Mutating a nanobody against 1,4-dihydroxy-2-naphthoyl-CoA hydrolase

Target, 1,4-dihydroxy-2-naphthoyl-CoA hydrolase from Chlamydiota (possibly one domain of it): MVFFIARNKVRMHDTDMAGLLYFARQFRFAHDALEDFVTSEGYNFDQVFHHEKFVFVIVHCEADYYAHLKVGDELKVLLACEHIGETSFTIVYRIYNQDENLVGTVKTVHVTLDTATRKKMTIPDKLRASLNKYREDSSS
Starting nanobody, the first baseline, numbered sequentially along the chain: QVQLQESGGGLVQPGGSLRLSCAASGDISKFIVMGWYRQSPGKQRELVATIDSKGAALHVYSVKGRFTISRENAKNAWYLQMNSLKPEDTGVYYCHAQYSPYGSSWGQGTQVTVSS

The predicted pose of the binder on its target:
């Protein structure tokens, strides 16, 4: 199984007064990695909505927190696809700090929707191919 | 502190295989994540592969289909099977373990050289 790597950094606006990460900001780091991934695969979010005629939306998210993050920490976010269904896909994010320690995880479930009808649709072939490149193995 | 010891490096021809081993002084079933990193001459150390306590294995794209990380809890060890080796795989390979939220250790490194 393979993963996509995105990089980020903890900034002052991500933290509370003590300089520790506000818990919800972990989802922002995951979403930044998703945007970097989608861009690297040749999508533009604005073009997807207006020209490709689909969007994907999050219907479930969860996170685990293993260690604190502080202002100035350098992040490596490993993105892999855990599951690919007919109209949905699940992304897992593993967040590492500058010491190569896993500090947290995020999981998001996405559904593909037709922009005109707002109904669930089959994952477009191009997106499915991109997700398959980074699929987690179901067994080993 | 957990101590790590690499073995299995060496000189190999292109297309050859090597198996790296990392032995830990602690119970790896309790470790958070174990990994392999490499440092090519003049470059920064880079992640090659990780395996967690549940056996989920991740590999960097450049080694897809050629390298496989695995672990053996009974021996407190994890491995990197390297097949179809290329000259660009040359470097010092380090094992790494995160054994607690803030505790981690590096091995000393083992040289892998791929040349004809």
């Amino acid at each position: 199984m393979v993963f996509f790597i995105a990089r980020n950094k903890v900034r002052m606006h991500d933290t509370d007064m003590a300089g520790l990460l506000y818990f919800a900001r972990q989802f922002r780091f995951a979403h930044d990695a998703l945007e970097d991934f989608v861009t690297s695969e040749g999508y533009n979010f604005d073009q997807v909505f207006h020209h490709e005629k689909f969007v994907f939306v999050i219907v479930h998210c969860e996170a685990d927190y293993y260690a604190h993050l502080k202002v100035g920490d350098e992040l490596k976010v490993l993105l892999a696809c855990e599951h690919i269904g007919e109209t949905s896909f699940t992304i897992v994010y593993r967040i590492y700090n500058q010491d190569e320690n896993l500090v947290g995880t995020v999981k998001t479930v996405h559904v593909t929707l037709d922009t005109a009808t707002r109904k669930k649709m089959t994952i477009p072939d191009k997106l499915r191919a991109s997700l398959n490149k980074y699929r987690e193995d179901s067994s080993s | 502190q957990v101590q790590l010891q690499e073995s299995g490096g060496g000189l190999v021809q292109p297309g050859g295989s090597l198996r790296l081993s990392c032995a830990a002084s602690g119970d790896i079933s309790k470790f958070i994540v174990m990994g392999w990193y490499r440092q090519s001459p003049g470059k920064q150390r880079e992640l090659v592969a990780t395996i967690d306590s549940k056996g989920a294995a991740l590999h960097v794209y450049s080694v897809k289909g050629r390298f496989t990380i695995s672990r053996e809890n009974a021996k407190n060890a994890w491995y990197l099977q390297m097949n179809s080796l290329k000259p660009e795989d040359t470097g010092v390979y380090y094992c790494h373990a995160q054994y607690s939220p803030y505790g981690s250790s590096w091995g000393q490194g083992t040289q892998v050289t791929v040349s004809s």

The complexes described here are computer models, and the effects on binding are predictions made from those models, not laboratory measurements.

What happens when two polar residues in the binder's CDR3 loop both become leucine, Q98→L and S104→L? In the baseline, the side chain of Q98 hydrogen-bonds to the backbone of the target's L102 and also lies against N101 and L102. S104 hydrogen-bonds to the target's N101.

Result: The variant ranks far worse, and the baseline stays. The model no longer places the binder with any confidence, so there are no new contacts to read. A likely reason is that leucine cannot form hydrogen bonds through its side chain, so both mutations give up polar contacts.

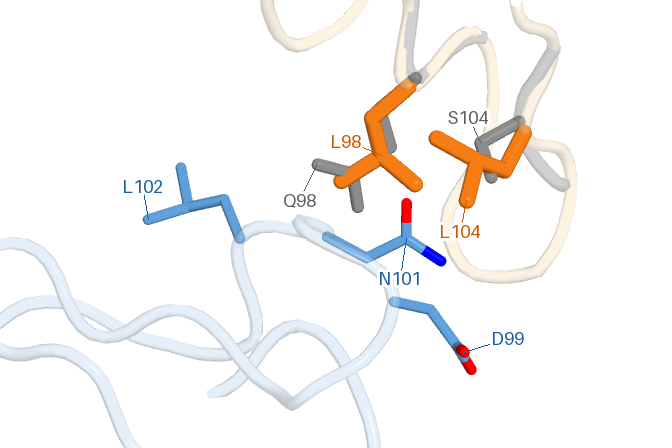
Close-up of Q98→L and S104→L laid onto the baseline's pose, with old side chains gray, new ones orange and the target's D99, N101 and L102 blue. Each close-up shows one of several predicted models, with close polar atoms joined by dashes; the text follows the consensus of the predictions, so the two can differ.

Can larger aromatic rings serve in CDR3, with Q98→Y and Y102→W? Q98 holds the backbone of the target's L102, as before. Y102 rests on the target's A67, and its side chain hydrogen-bonds to the backbone of H68.

Result: This pair is predicted to be severely damaging, so the baseline is unchanged. Again the model offers no dependable placement. Both new side chains are bulkier than the old ones, and the space around these loops may not admit them, though the pair cannot show which mutation matters more.

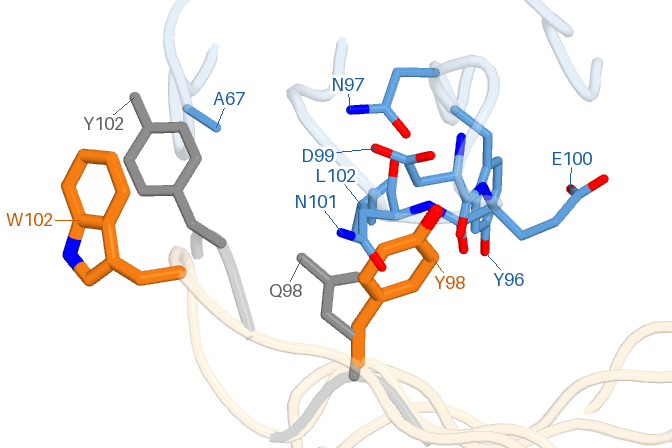
Close-up of Q98→Y and Y102→W laid onto the baseline's pose, with the target's A67, Y96, N97, D99, E100, N101 and L102.

How much does one hydroxyl group count for? Here Y102→F removes it from the CDR3 tyrosine that bonds to the backbone of the target's H68, while T50→S trims a CDR2 residue that has only slight contact with the target's Y96.

Result: By the model, the variant is far less likely to bind, and the baseline holds. No reliable pose comes back. Phenylalanine keeps the ring but cannot make tyrosine's hydrogen bond, which is the more likely cause, since T50 has little contact to lose. Still, the two mutations were not separated.

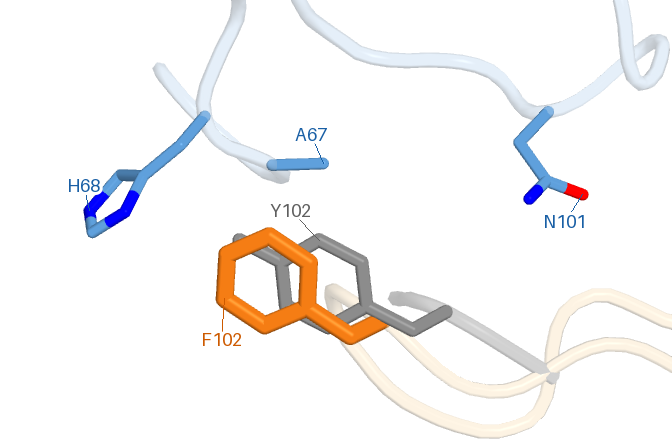
Close-up of Y102→F, with the target's A67, H68 and N101.

What if two CDR2 side chains grow, T50→I and D52→E? T50 only grazes the target's Y96, and D52 has no lasting contact with the target.

Result: The variant ranks better and becomes the new baseline, carrying I50 and E52 forward. I50 now sits against Y96, and E52 reaches the target's R94, forming a salt bridge. Elsewhere, the binder's Y61 gains contact with the target's K133. The likely reason is a better match in character: an oily side chain beside an aromatic ring, and a negative charge beside a positive one. The gain belongs to the pair, as neither mutation is tested alone.

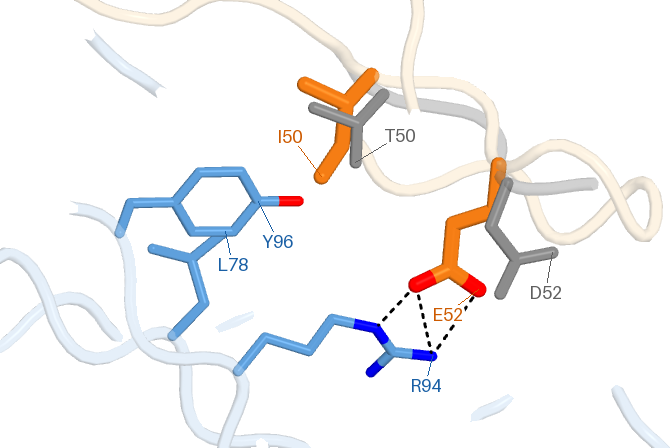
Close-up of T50→I and D52→E, with the target's L78, R94 and Y96.

Does the interface need the bulk of L58, and can it take a charge at S104? The mutations are L58→A in CDR2 and S104→R in CDR3. L58 covers the target's M1, F3 and R94, and S104 hydrogen-bonds to N101.

Result: The modelled interaction gets much weaker, and the baseline remains. The binder's position can no longer be predicted with confidence. Alanine is too small to cover what leucine covers, which may explain part of the loss, while the share due to R104 is unknown.

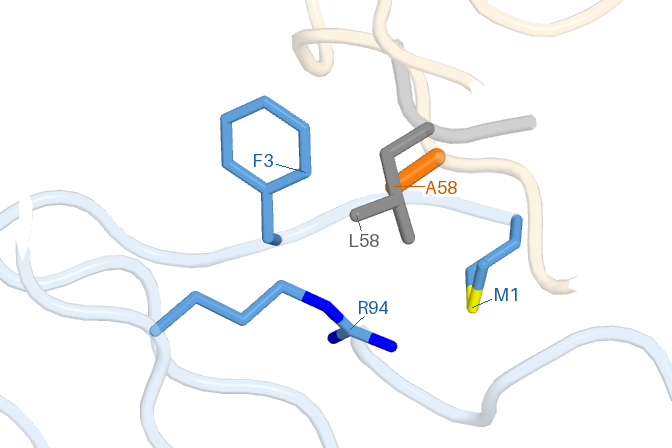
Close-up of L58→A, with the target's M1, F3 and R94.

What do three mutations do together: E52→S in CDR2, with Q98→L and G103→N in CDR3? E52 forms the salt bridge with the target's R94, Q98 bonds to the backbone of L102, and G103 makes only faint contact with N101.

Result: Binding is predicted to diminish greatly, so nothing is carried forward. The model settles on no convincing arrangement. Serine has no charge to pair with R94 and leucine has no hydrogen bond to offer L102, so two polar links are probably lost at once.

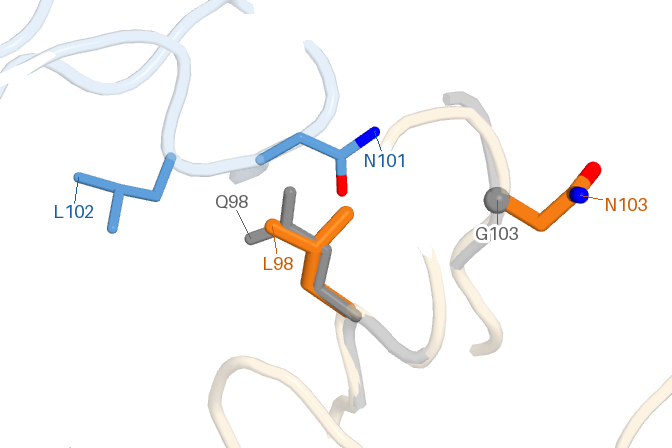
Close-up of Q98→L and G103→N laid onto the baseline's pose, with the target's N101 and L102.

Can the binder take a slightly smaller residue in CDR1 and an acid in CDR2, with I32→V and H59→D? I32 lightly touches the target's L102. H59 pairs with the target's M1 through a backbone-to-backbone hydrogen bond, which does not depend directly on its side chain.

Result: The variant ranks worse, though it keeps a readable pose, and the baseline stands. V32 now rests against L102, and D59 makes backbone hydrogen bonds with both M1 and F3. On paper these contacts look no poorer than before, so they do not explain the drop.

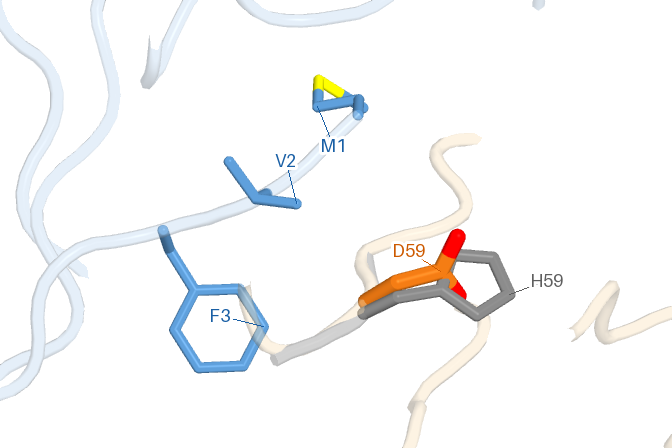
Close-up of H59→D, with the target's M1, V2 and F3.

What if E52 keeps roughly its size but loses its charge? The mutations are E52→L in CDR2 and, once more, I32→V in CDR1. E52 is salt-bridged to the target's R94, and I32 barely meets L102.

Result: The pair is predicted to be highly damaging, and the baseline is kept. No trustworthy pose emerges. Leucine cannot pair with the positive charge of R94, which is a plausible cause. I32→V is also present, so the loss is not pinned to position 52.

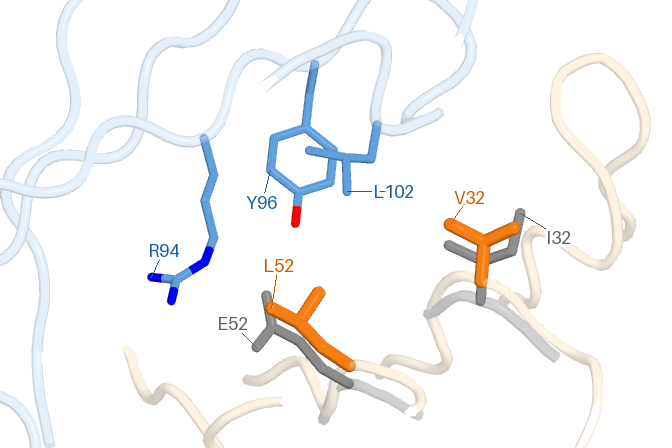
Close-up of E52→L and I32→V, with the target's R94, Y96 and L102.

What do I32→M in CDR1 and L58→Y with H59→N in CDR2 do as a set? I32 has slight contact with the target's L102, L58 covers M1, F3 and R94, and H59 shares a backbone-to-backbone hydrogen bond with M1.

Result: The set is predicted to be advantageous. It becomes the new baseline, so M32, Y58 and N59 join I50 and E52. Y58 still covers M1, F3 and R94, adds E136, and hydrogen-bonds to both R94 and E136. M32 turns to the target's Y66, and N59 keeps the backbone bond to M1. I50 gains contact with F3, while the binder's V60 loses it. Tyrosine probably suits this spot because it is both broad and polar, but the three mutations share the credit.

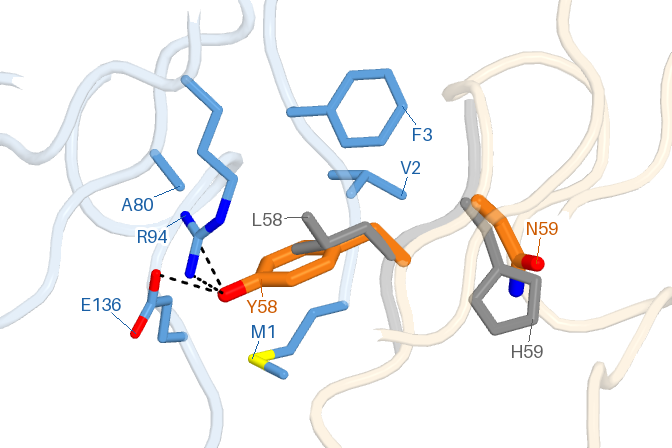
Close-up of L58→Y and H59→N, with the target's M1, V2, F3, A80, R94 and E136.

Can E52 change sign? E52→R is joined by I50→V, also in CDR2, and Q98→S in CDR3. I50 touches the target's F3 and Y96, E52 pairs with R94, and Q98 holds the backbone of L102.

Result: The variant ranks far worse, leaving the baseline as it was. The model cannot place it with confidence. An arginine facing the target's R94 sets two positive charges against each other, a likely source of trouble, though the other two mutations may contribute.

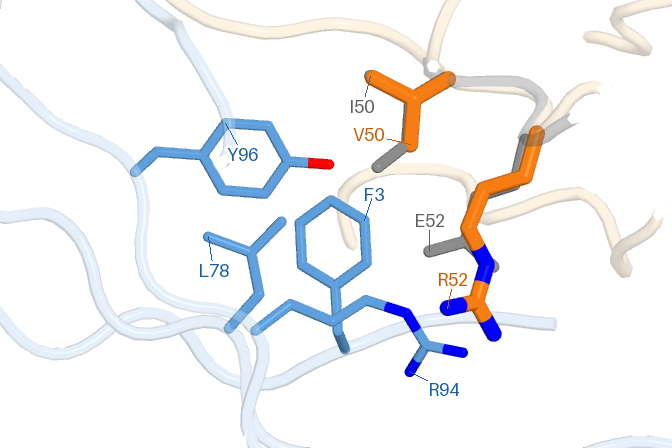
Close-up of E52→R and I50→V laid onto the baseline's pose, with the target's F3, L78, R94 and Y96.

What if both interface tyrosines become aspartate, Y58→D in CDR2 and Y102→D in CDR3? Y58 touches M1, F3, R94 and E136 of the target and hydrogen-bonds to the last two. Y102 rests on A67 and bonds to the backbone of H68.

Result: By the model, this variant is much less likely to bind, and the baseline stays. The binder shifts on the target. D58 has no steady contact there, and D102 only brushes A67 and N101. E52 gains a hydrogen bond to Y96, and Y61 trades V2 for M1 and F3, but I50 loses F3 and N59 loses its backbone bond to M1. Aspartate is small and has no ring, so it probably cannot replace tyrosine's broad contact.

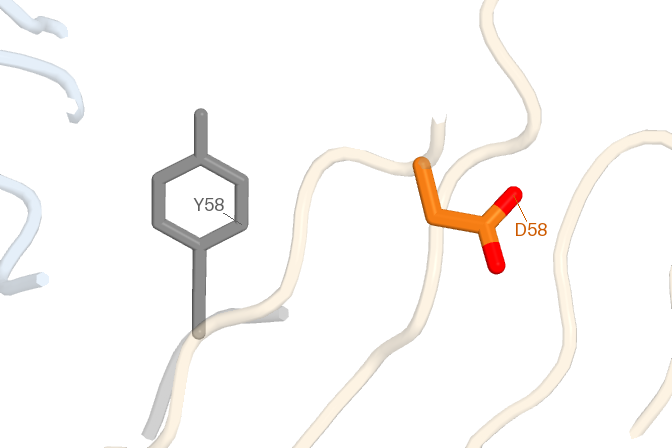
Close-up of Y58→D, with the old binder laid onto the new pose; no target residue is close enough to be drawn.

Could a tyrosine do E52's work? E52→Y comes with A56→V in CDR2 and Q98→I in CDR3. E52 holds the target's R94 by a salt bridge, A56 has only marginal contact with M1, and Q98 bonds to the backbone of L102.

Result: The modelled interaction becomes far weaker, and the baseline is retained. No pose is predicted with confidence. The likeliest losses are the charge that pairs with R94 and, since isoleucine's side chain cannot hydrogen-bond, the link to L102.

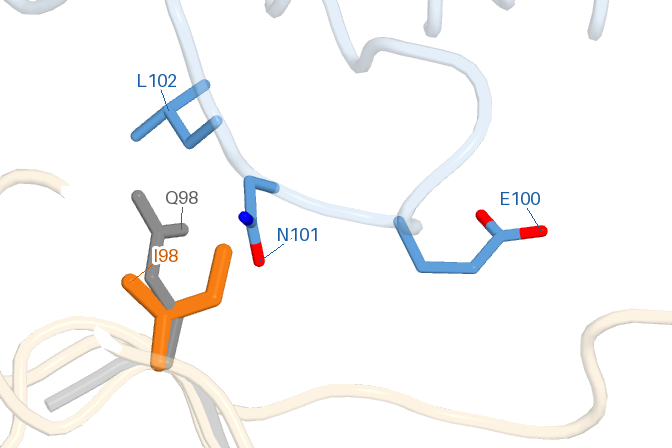
Close-up of Q98→I laid onto the baseline's pose, with the target's E100, N101 and L102.

What if charge and oiliness trade places in CDR2, with I50→K and E52→W, while V33→I adds bulk in CDR1? V33 lies against the target's Y96 and L102, I50 against F3 and Y96, and E52 is paired with R94.

Result: A large loss of binding is predicted, and the baseline does not change. The model gives no usable placement. The exchange probably puts a charge where an oily side chain fits and removes the charge that R94 attracts. The effect of I33 cannot be told apart.

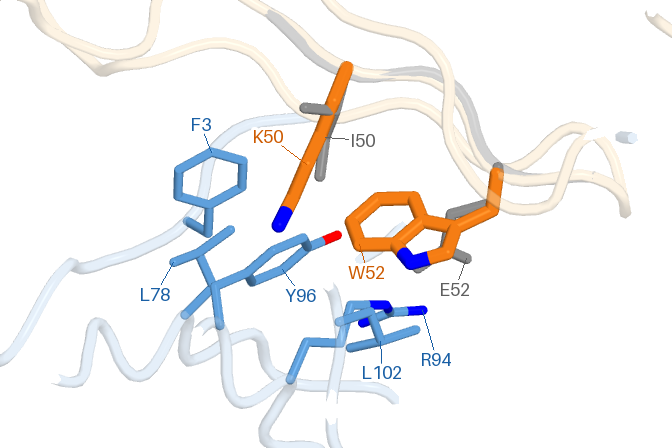
Close-up of E52→W and I50→K laid onto the baseline's pose, with the target's F3, L78, R94, Y96 and L102.

Can CDR2 carry positive charge beside the target's R94? The mutations are Y58→K and N59→R, plus P101→W in CDR3. Y58 hydrogen-bonds to R94 and E136, N59 shares a backbone bond with M1, and P101 just meets Y66, A67 and N101.

Result: The variant ranks far worse, and the baseline survives. Its pose is too uncertain to interpret. Lysine might attract E136, but it would also bring a positive charge close to R94, a probable drawback. The bulky W101 may matter too.

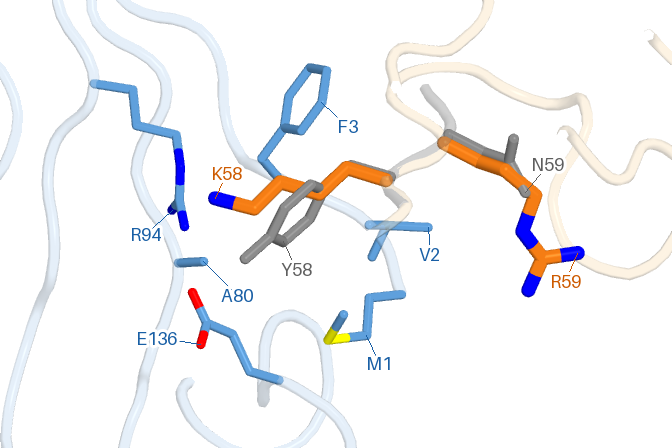
Close-up of Y58→K and N59→R laid onto the baseline's pose, with the target's M1, V2, F3, A80, R94 and E136.

Does arginine, longer than lysine, fare differently at position 58? Y58→R is combined with Y102→R in CDR3 and V33→I in CDR1. Y58 bonds to the target's R94 and E136, Y102 to the backbone of H68, and V33 touches Y96 and L102.

Result: The combination is predicted to be very damaging, and the baseline is not replaced. Once more, the binder has no confidently modelled position. Both tyrosines lose their rings, and R58 probably repels the target's R94.

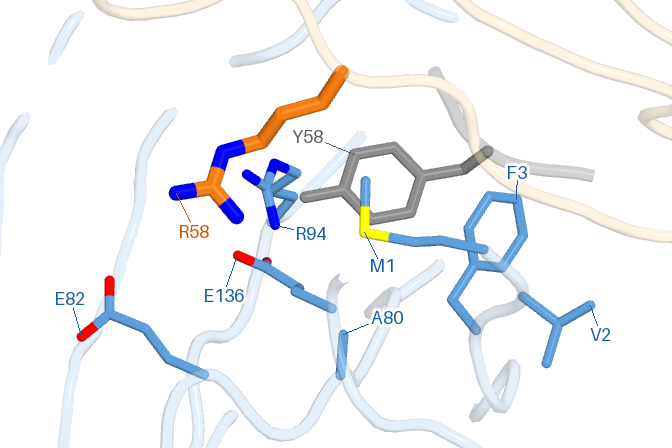
Close-up of Y58→R laid onto the baseline's pose, with the target's M1, V2, F3, A80, E82, R94 and E136.

The best design therefore carries five mutations from the start: I32→M, T50→I, D52→E, L58→Y and H59→N. It ranks far better than the starting nanobody, although its modelled interface earns only moderate confidence.

Final nanobody: QVQLQESGGGLVQPGGSLRLSCAASGDISKFMVMGWYRQSPGKQRELVAIIESKGAAYNVYSVKGRFTISRENAKNAWYLQMNSLKPEDTGVYYCHAQYSPYGSSWGQGTQVTVSS

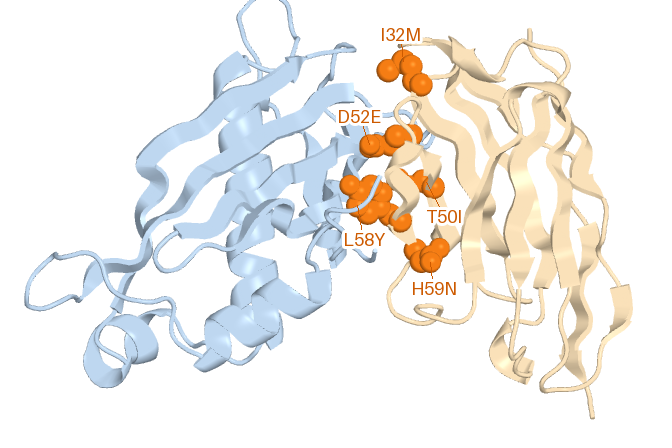
The whole final complex, with the target pale blue, the binder pale orange and the side chains that differ from the start shown as orange spheres.

What does this target want from a binder? The predictions favor a negative side chain at position 52, long enough to reach the target's R94; every variant that replaces E52 with S, L, R, Y or W ranks far worse. At position 58 they favor tyrosine, which is broad and can hydrogen-bond to R94 and E136, while A, D, K and R all accompany large losses. Position 50 suits an oily residue such as isoleucine against F3 and Y96. In CDR3, Q98 and Y102 are best left alone: each hydrogen-bonds to the target's backbone, and no replacement tried at either one holds up. S104, bonded to N101, also looks worth keeping, on thinner evidence. At position 59 the backbone bond to M1 matters more visibly than the side chain; N is in the best design, while D and R appear only in losing variants. M32 is favored only as part of a winning set. The things to avoid are added positive charge near R94 and the loss of CDR3's polar links. Every variant changes at least two residues, so these are well-supported leads rather than proven single-residue effects.